The target is acylphosphatase from Synechococcus sp., a small enzyme that hydrolyzes acyl phosphates. The site centers on one of its helices and takes in nearby loops, the end of a second helix and a strand.

Target sequence: MSDRVRVHVWIRGRVQGVGFRAHTEAMALHAGVQGWVRNLRDGRVEAVFEGSPAAVEAMLRWCQQGSPGSVVEAIEQRSEPPEGLPTFEIRPTV

Starting nanobody, 112 residues: EVQLVESGGGLVQAGGSLRLSCVASGITSGRYAPAWYRQPPGNERDWVATIAKTAPSNADSVKGRFTVSRDNAKNTLYLQMNSLEPEDTATYYCWDMINNIWGQGTLVTVSS

Co-folded model of the target and the binder:
Amino acid sequence: MSDRVRVHVWIRGRVQGVGFRAHTEAMALHAGVQGWVRNLRDGRVEAVFEGSPAAVEAMLRWCQQGSPGSVVEAIEQRSEPPEGLPTFEIRPTV
Amino acid sequence: EVQLVESGGGLVQAGGSLRLSCVASGITSGRYAPAWYRQPPGNERDWVATIAKTAPSNADSVKGRFTVSRDNAKNTLYLQMNSLEPEDTATYYCWDMINNIWGQGTLVTVSS
Repeated sequence: MSDRVRVHVWIRGRVQGVGFRAHTEAMALHAGVQGWVRNLRDGRVEAVFEGSPAAVEAMLRWCQQGSPGSVVEAIEQRSEPPEGLPTFEIRPTV
Repeated sequence: EVQLVESGGGLVQAGGSLRLSCVASGITSGRYAPAWYRQPPGNERDWVATIAKTAPSNADSVKGRFTVSRDNAKNTLYLQMNSLEPEDTATYYCWDMINNIWGQGTLVTVSS
């Protein structure tokens, strides 16, 4: 029985320098989601969430609100085939 | 009901140190994800530090001077603040991301 999904997101707004990546990691560990999050040099945050549909949906809802002090203006989403990522990590800025 | 209580604030001279504590109660399984924020007078609340899976994460303005740590047995989050500057004057808050709950805050005043 396979119900794993992968969603790739690009998040625009005041989302860098406000703890967003660290809190995304904390929420992913709580929700049981694998993937990664990173800053982009154009000012966005990019993330990948893999897991059960319910867990990934919880992550997406959290991203719409963000952490205190952040302002999420837009989220672009793309569904992708799951990669089987083993953990959740913060990746280097690109 | 989860409650967060900060303590350890006070008046300190520039260059000095303080250690803040945030004690969580009402936690039945250790399900909370605490972080430190601060609100300088007349300003918005700013993120200070979060302890994540493998390492602490700090705002750039406090990197190298503040250290976040936690004691899971006591449900307590700590903030060790060294080399304090007048710009660090603020009310310091503990925030639990899982329950979206804030403490009442503890005032830190750094005099020059």

Numbering runs sequentially along each chain rather than following an antibody scheme, and every swap is in the nanobody. All structures and binding effects here are computed rather than measured, so they may be mistaken.

## Ile98 in CDR3

Ile98 lies against target Met27 and His30, so what does Ile98→Leu do? Computed binding stays about level, and the starting design remains the running best. Leucine reaches the same two residues, suggesting that this patch accepts either branching pattern.

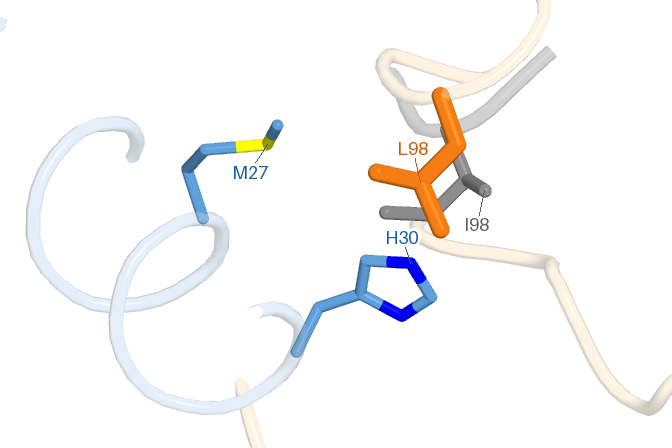
Ile98→Leu, with the old side chain in gray, the new one in orange, and target Met27 and His30 in blue. Dashes in these pictures mark polar contacts in a single prediction; some don't hold up in repeat predictions, and the text doesn't count them.

## Ala55 in CDR2

Ala55 has no lasting contact with the target. What happens with Ala55→Arg? The variant ranks higher and becomes the running best. Arginine forms a salt bridge with target Glu25 and rests on Ile90, so its reach and positive charge probably both help.

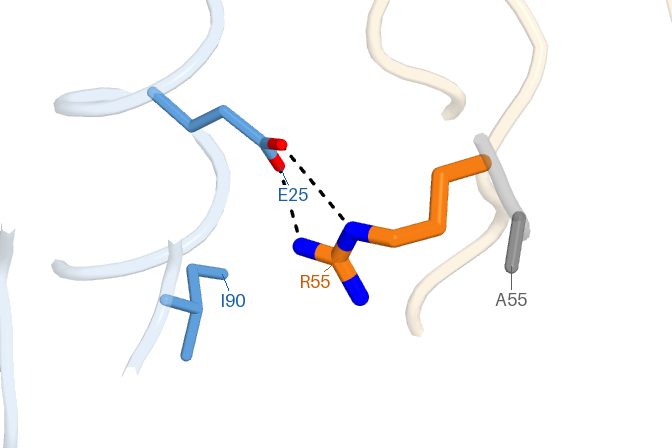
Ala55→Arg beside target Glu25 and Ile90.

## Thr28, Pro34 and Asn100

How does Thr28→Gly + Pro34→Met + Asn100→Arg fare, when none of the old residues steadily touches the target? It underperforms in silico and is dropped. Arg100 meets target Gln65 and hydrogen-bonds to the Gly66 backbone, while both CDR1 positions stay out of contact. An altered CDR1 shape might outweigh that gain, but the swaps cannot be separated.

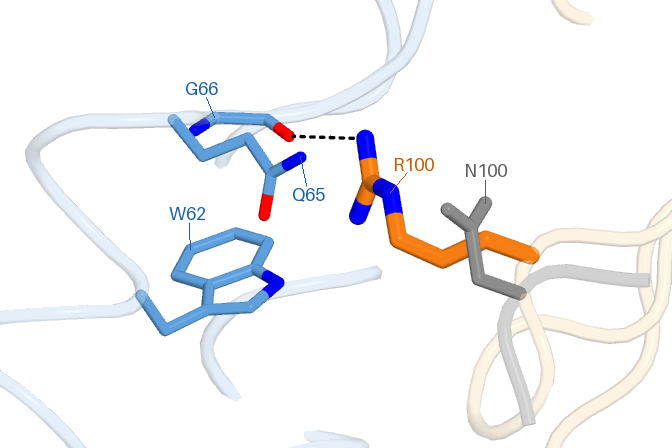
Asn100→Arg with target Trp62, Gln65 and Gly66.

## An aromatic ring at 55

Arg55 pairs with target Glu25 and touches Ile90. What comes of Arg55→Trp? Computed binding goes down, so arginine stays. Tryptophan keeps the Ile90 contact but cannot form the salt bridge. New hydrogen bonds from the CDR2 backbone to Glu25 apparently fail to compensate, which points to the value of the charge.

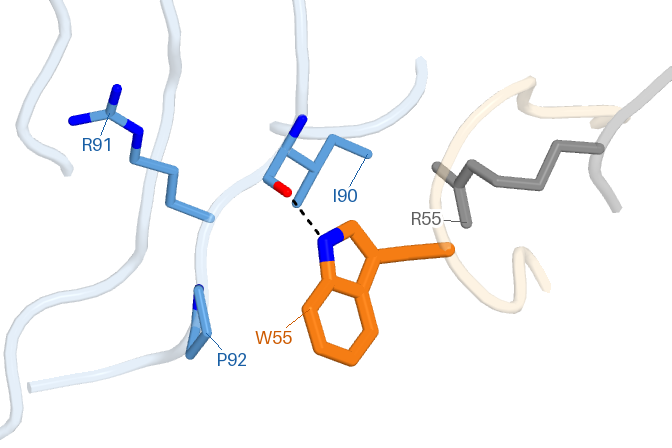
Arg55→Trp near target Ile90, Arg91 and Pro92, with the old binder overlaid on the new pose.

## Ser57 in CDR2

Ser57 only grazes target Ala22, so does Ser57→Asn matter? The variant ranks about the same and is not kept. Asparagine settles against Ala22 and hydrogen-bonds to target Glu25, but the cost of stripping water from these polar groups may cancel the benefit.

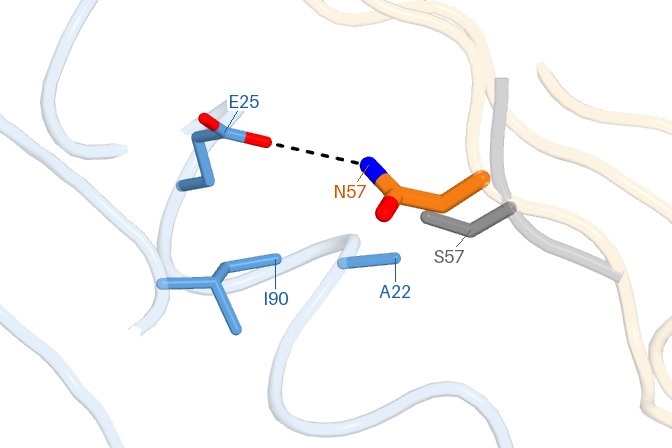
Ser57→Asn with target Ala22, Glu25 and Ile90.

## Ser29, Thr54 and Asn100

What about Ser29→Ala + Thr54→Asp + Asn100→Arg, at three positions without stable target contacts? This variant is expected to be a stronger binder and becomes the running best. Arg100 hydrogen-bonds to target Gln65 and the Gly66 backbone, and the binder's Arg55 adds a bond to the backbone of target Phe88. Of the three new residues, only Arg100 touches the target. It is a plausible contributor, though its earlier appearance in a losing variant suggests that the accompanying swaps matter.

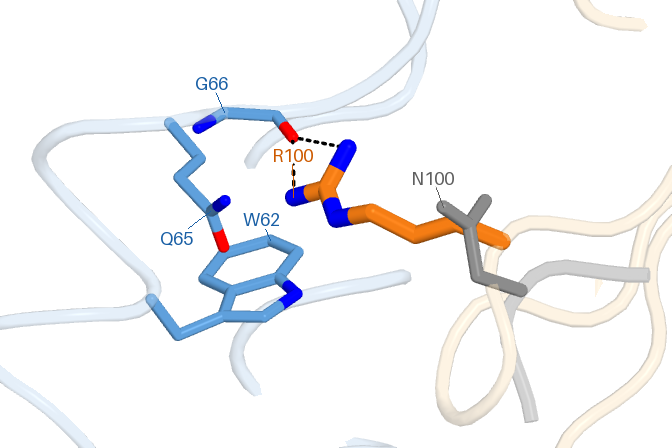
Asn100→Arg alongside target Trp62, Gln65 and Gly66.

## Gly30, Ser57 and Ile98

The binder's Gly30 brushes target His30, Ile98 rests on that same histidine, and Ser57 skims target Ala22, Glu25 and Ile90. What follows from Gly30→Asn + Ser57→Asp + Ile98→Tyr? Computed binding goes down sharply, and the set is discarded. Asn30 makes a backbone hydrogen bond to target His30, Tyr98 shifts to target Met27, and Asp57 sits on target Ala22. Repulsion between the aspartate and target Glu25 is a likely culprit, though it is not tested alone.

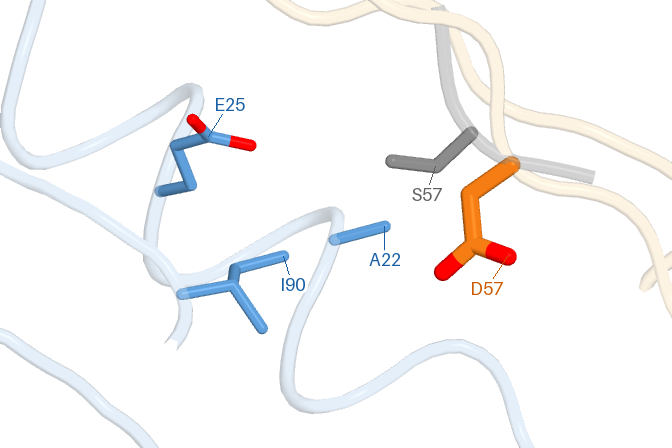
Ser57→Asp near target Ala22, Glu25 and Ile90.

## Met97 in CDR3

Met97 nestles among target His23, Ala26 and Met27. How does Met97→Ile compare? It performs about equally in silico, leaving the running best unchanged. Isoleucine covers the same three residues, so either hydrophobic side chain seems adequate.

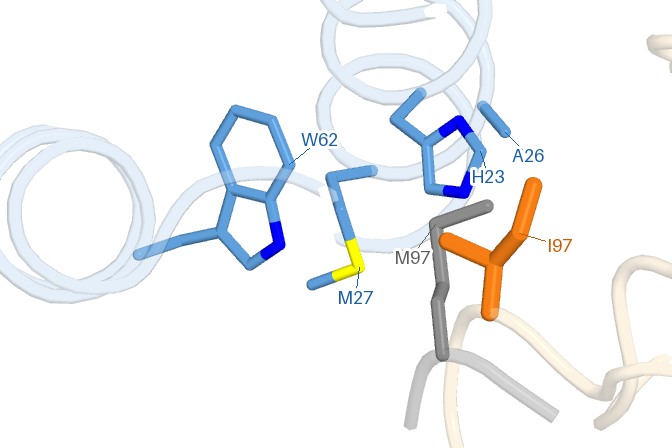
Met97→Ile among target His23, Ala26, Met27 and Trp62.

## Thr50, Met97 and Arg100

Thr50 touches target Ala22 and hydrogen-bonds to His23, Met97 lies along the same helix, and Arg100 bonds to target Gln65 and Gly66. Where does Thr50→Asp + Met97→Tyr + Arg100→Phe land? It ranks lower and is set aside. The nanobody shifts position, with Asp50 hardly reaching target Ala22, Tyr97 against the helix, and Phe100 on target Met27 and Trp62. The new aromatic contacts probably do not repay the hydrogen bonds lost at 50 and 100.

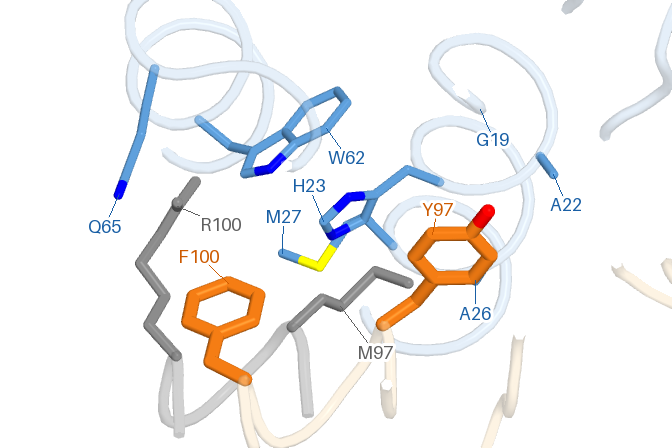
Met97→Tyr + Arg100→Phe with target Gly19, Ala22, His23, Ala26, Met27, Trp62 and Gln65.

## Lys53, Ser57 and Met97

Lys53 leans on target Leu29, Ser57 makes only glancing contacts, and Met97 covers target His23, Ala26 and Met27. What does Lys53→Gly + Ser57→Tyr + Met97→Ile bring? Computed binding goes up, and all three swaps carry forward. Tyr57 spreads across target Ala22, Glu25 and Ile90 and hydrogen-bonds to the glutamate. Gly53 nearly lets go of target Leu29, while Ile97 contacts target His23 and Trp62. Since Met97→Ile alone changes little, the gain plausibly comes from the tyrosine, the glycine or the combination.

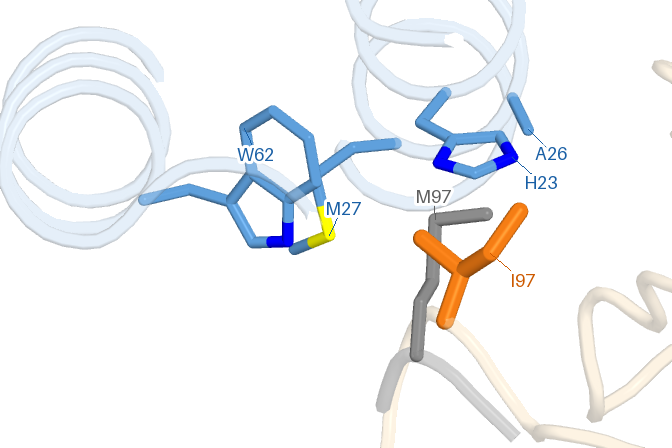
Met97→Ile with target His23, Ala26, Met27 and Trp62.

## Asn99 in CDR3

Asn99 has no regular partner on the target. Does Asn99→Arg make a difference? Computed binding is essentially unchanged, and asparagine stays. The arginine finds no partner either, so positive charge alone seems to offer little.

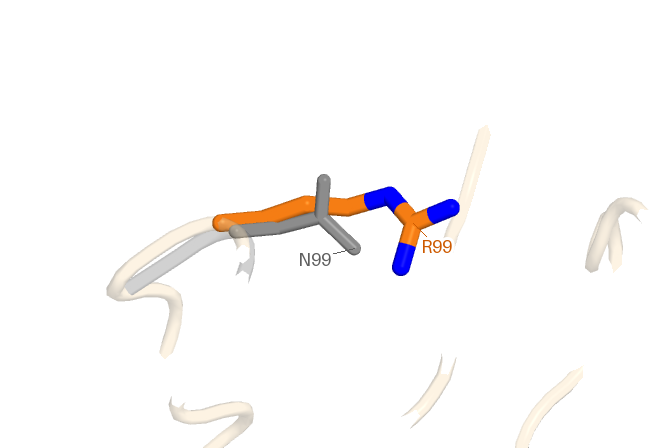
Asn99→Arg, with no target residue close enough to draw.

## A stretch of CDR1

What is the effect of Gly30→Asn + Arg31→Leu + Tyr32→Asp, in a stretch that sits clear of the target? The variant roughly ties with the running best in silico and is not adopted. The new residues also stay clear, which probably explains why such different chemistry is tolerated.

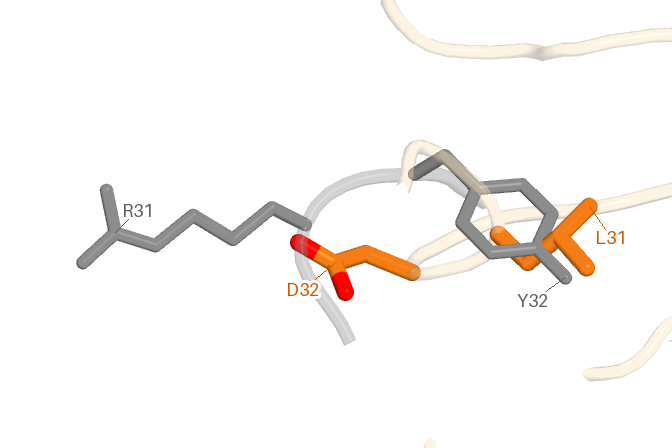
Arg31→Leu + Tyr32→Asp, with the old binder overlaid on the new pose and no target residue near enough to show.

## Ala52, Arg55 and Arg100

Ala52 touches target Glu25 and Ala26, Arg55 pairs with that glutamate, and Arg100 contacts target Gln65 and Gly66. How does Ala52→Thr + Arg55→Glu + Arg100→Lys do? It is expected to be a weaker binder and is dropped. Thr52 hydrogen-bonds to target Glu25 and Lys100 to target Gln65, but Glu55 loses contact. Trading the salt bridge for like charges is the likeliest cause, consistent with the tryptophan result.

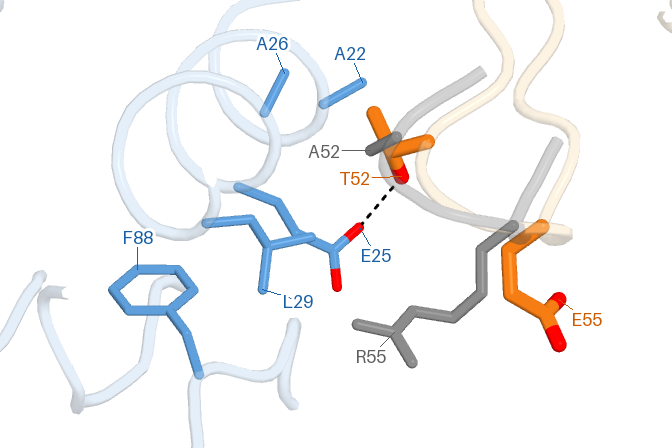
Ala52→Thr + Arg55→Glu near target Ala22, Glu25, Ala26, Leu29 and Phe88.

## Gly30, Pro34 and Tyr57

Tyr57 spans target Ala22, Glu25 and Ile90, while the binder's Gly30 and Pro34 lie off the interface. What happens with Gly30→Asn + Pro34→Met + Tyr57→Asn? It ranks about level, so the running best stands. Asn57 gives up target Ile90 but keeps the Ala22 contact and the Glu25 hydrogen bond. The ring may be dispensable, although a new salt bridge from binder Glu44 to target Arg14 could mask a loss.

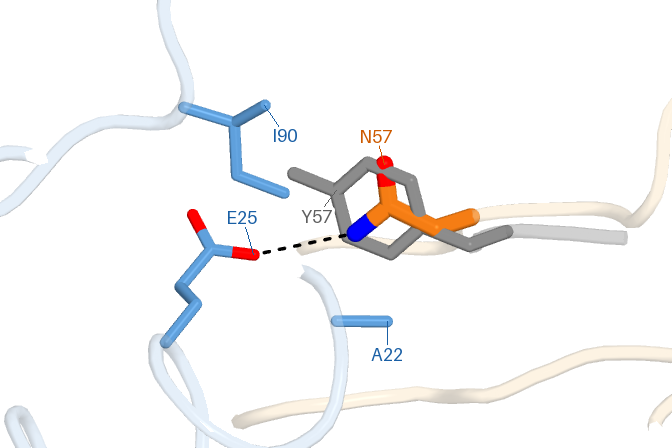
Tyr57→Asn beside target Ala22, Glu25 and Ile90.

## Arg31, Pro56 and Tyr57

Arg31 and Pro56 have no steady partners, whereas Tyr57 hydrogen-bonds to target Glu25. How about Arg31→Leu + Pro56→Thr + Tyr57→Asp? It underperforms badly in silico and is rejected. Leu31 grazes target His30, Thr56 stays out of contact, and Asp57 keeps only target Ala22. Both variants with Asp57 fall steeply despite different companion swaps, strengthening the case for repulsion by Glu25.

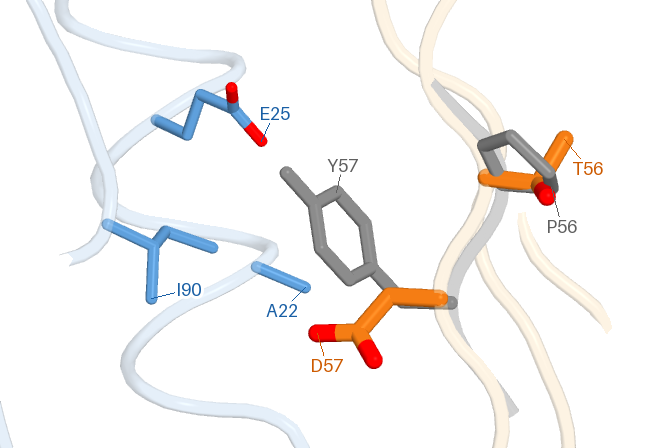
Pro56→Thr + Tyr57→Asp with target Ala22, Glu25 and Ile90.

## Thr50, Gly53 and Tyr57

Thr50 bonds to target His23, Gly53 skims target Leu29, and Tyr57 bonds to target Glu25. What does Thr50→Pro + Gly53→Tyr + Tyr57→Ile yield? The variant ranks far lower and is not kept. Tyr53 reaches target Leu29, but Pro50 and Ile57 both lose touch with the target. Neither has the hydroxyl of the residue it replaces, and proline may also distort the backbone.

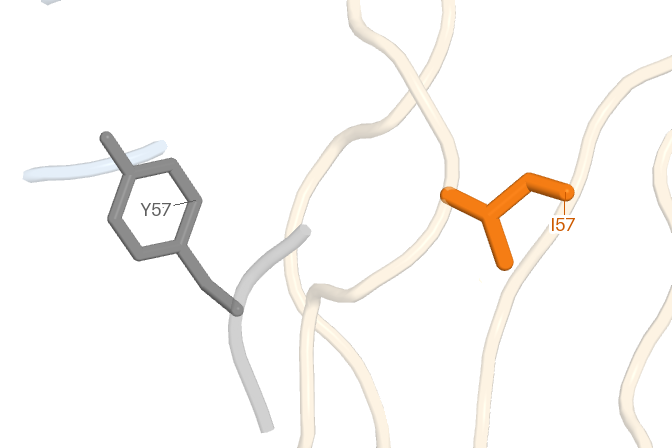
Tyr57→Ile, with the old binder overlaid on the new pose and no target residue within drawing range.

## The resulting design

The overall best is the variant that introduces Lys53→Gly + Ser57→Tyr + Met97→Ile, on top of Ala55→Arg and Ser29→Ala + Thr54→Asp + Asn100→Arg. It ranks far higher than the start, and its interface is predicted with confidence.

Final sequence: EVQLVESGGGLVQAGGSLRLSCVASGITAGRYAPAWYRQPPGNERDWVATIAGDRPYNADSVKGRFTVSRDNAKNTLYLQMNSLEPEDTATYYCWDIINRIWGQGTLVTVSS

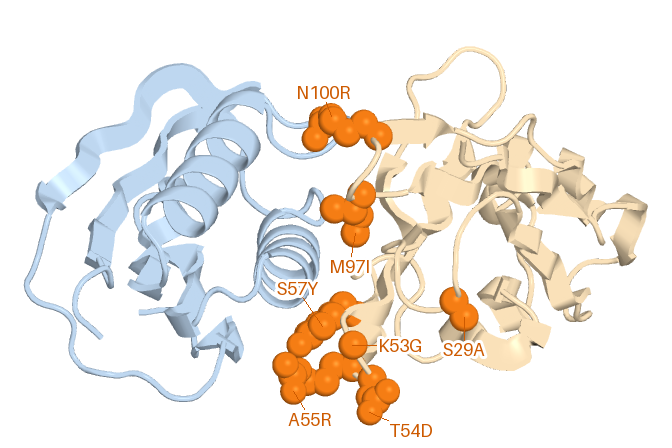
The final complex, with the target in pale blue, the binder in pale orange, and side chains that differ from the start as orange spheres.

The predictions favor a binder that surrounds target His23 and Pro68 with the aromatic residues Tyr37, Trp47, Trp95 and Trp102, joined by the hydrogen-bonding Thr50. Medium-sized hydrophobic side chains suit binder positions 97 and 98, and arginine at 100 reaches target Gln65 and Gly66, though its contribution is never isolated.

The clearest preference concerns target Glu25, which is best met by arginine at 55 and an uncharged hydrogen-bond donor, such as tyrosine or asparagine, at 57. The predictions argue against acidic residues at either position and against giving up the hydrogen bond at 50, although that evidence comes from combined swaps.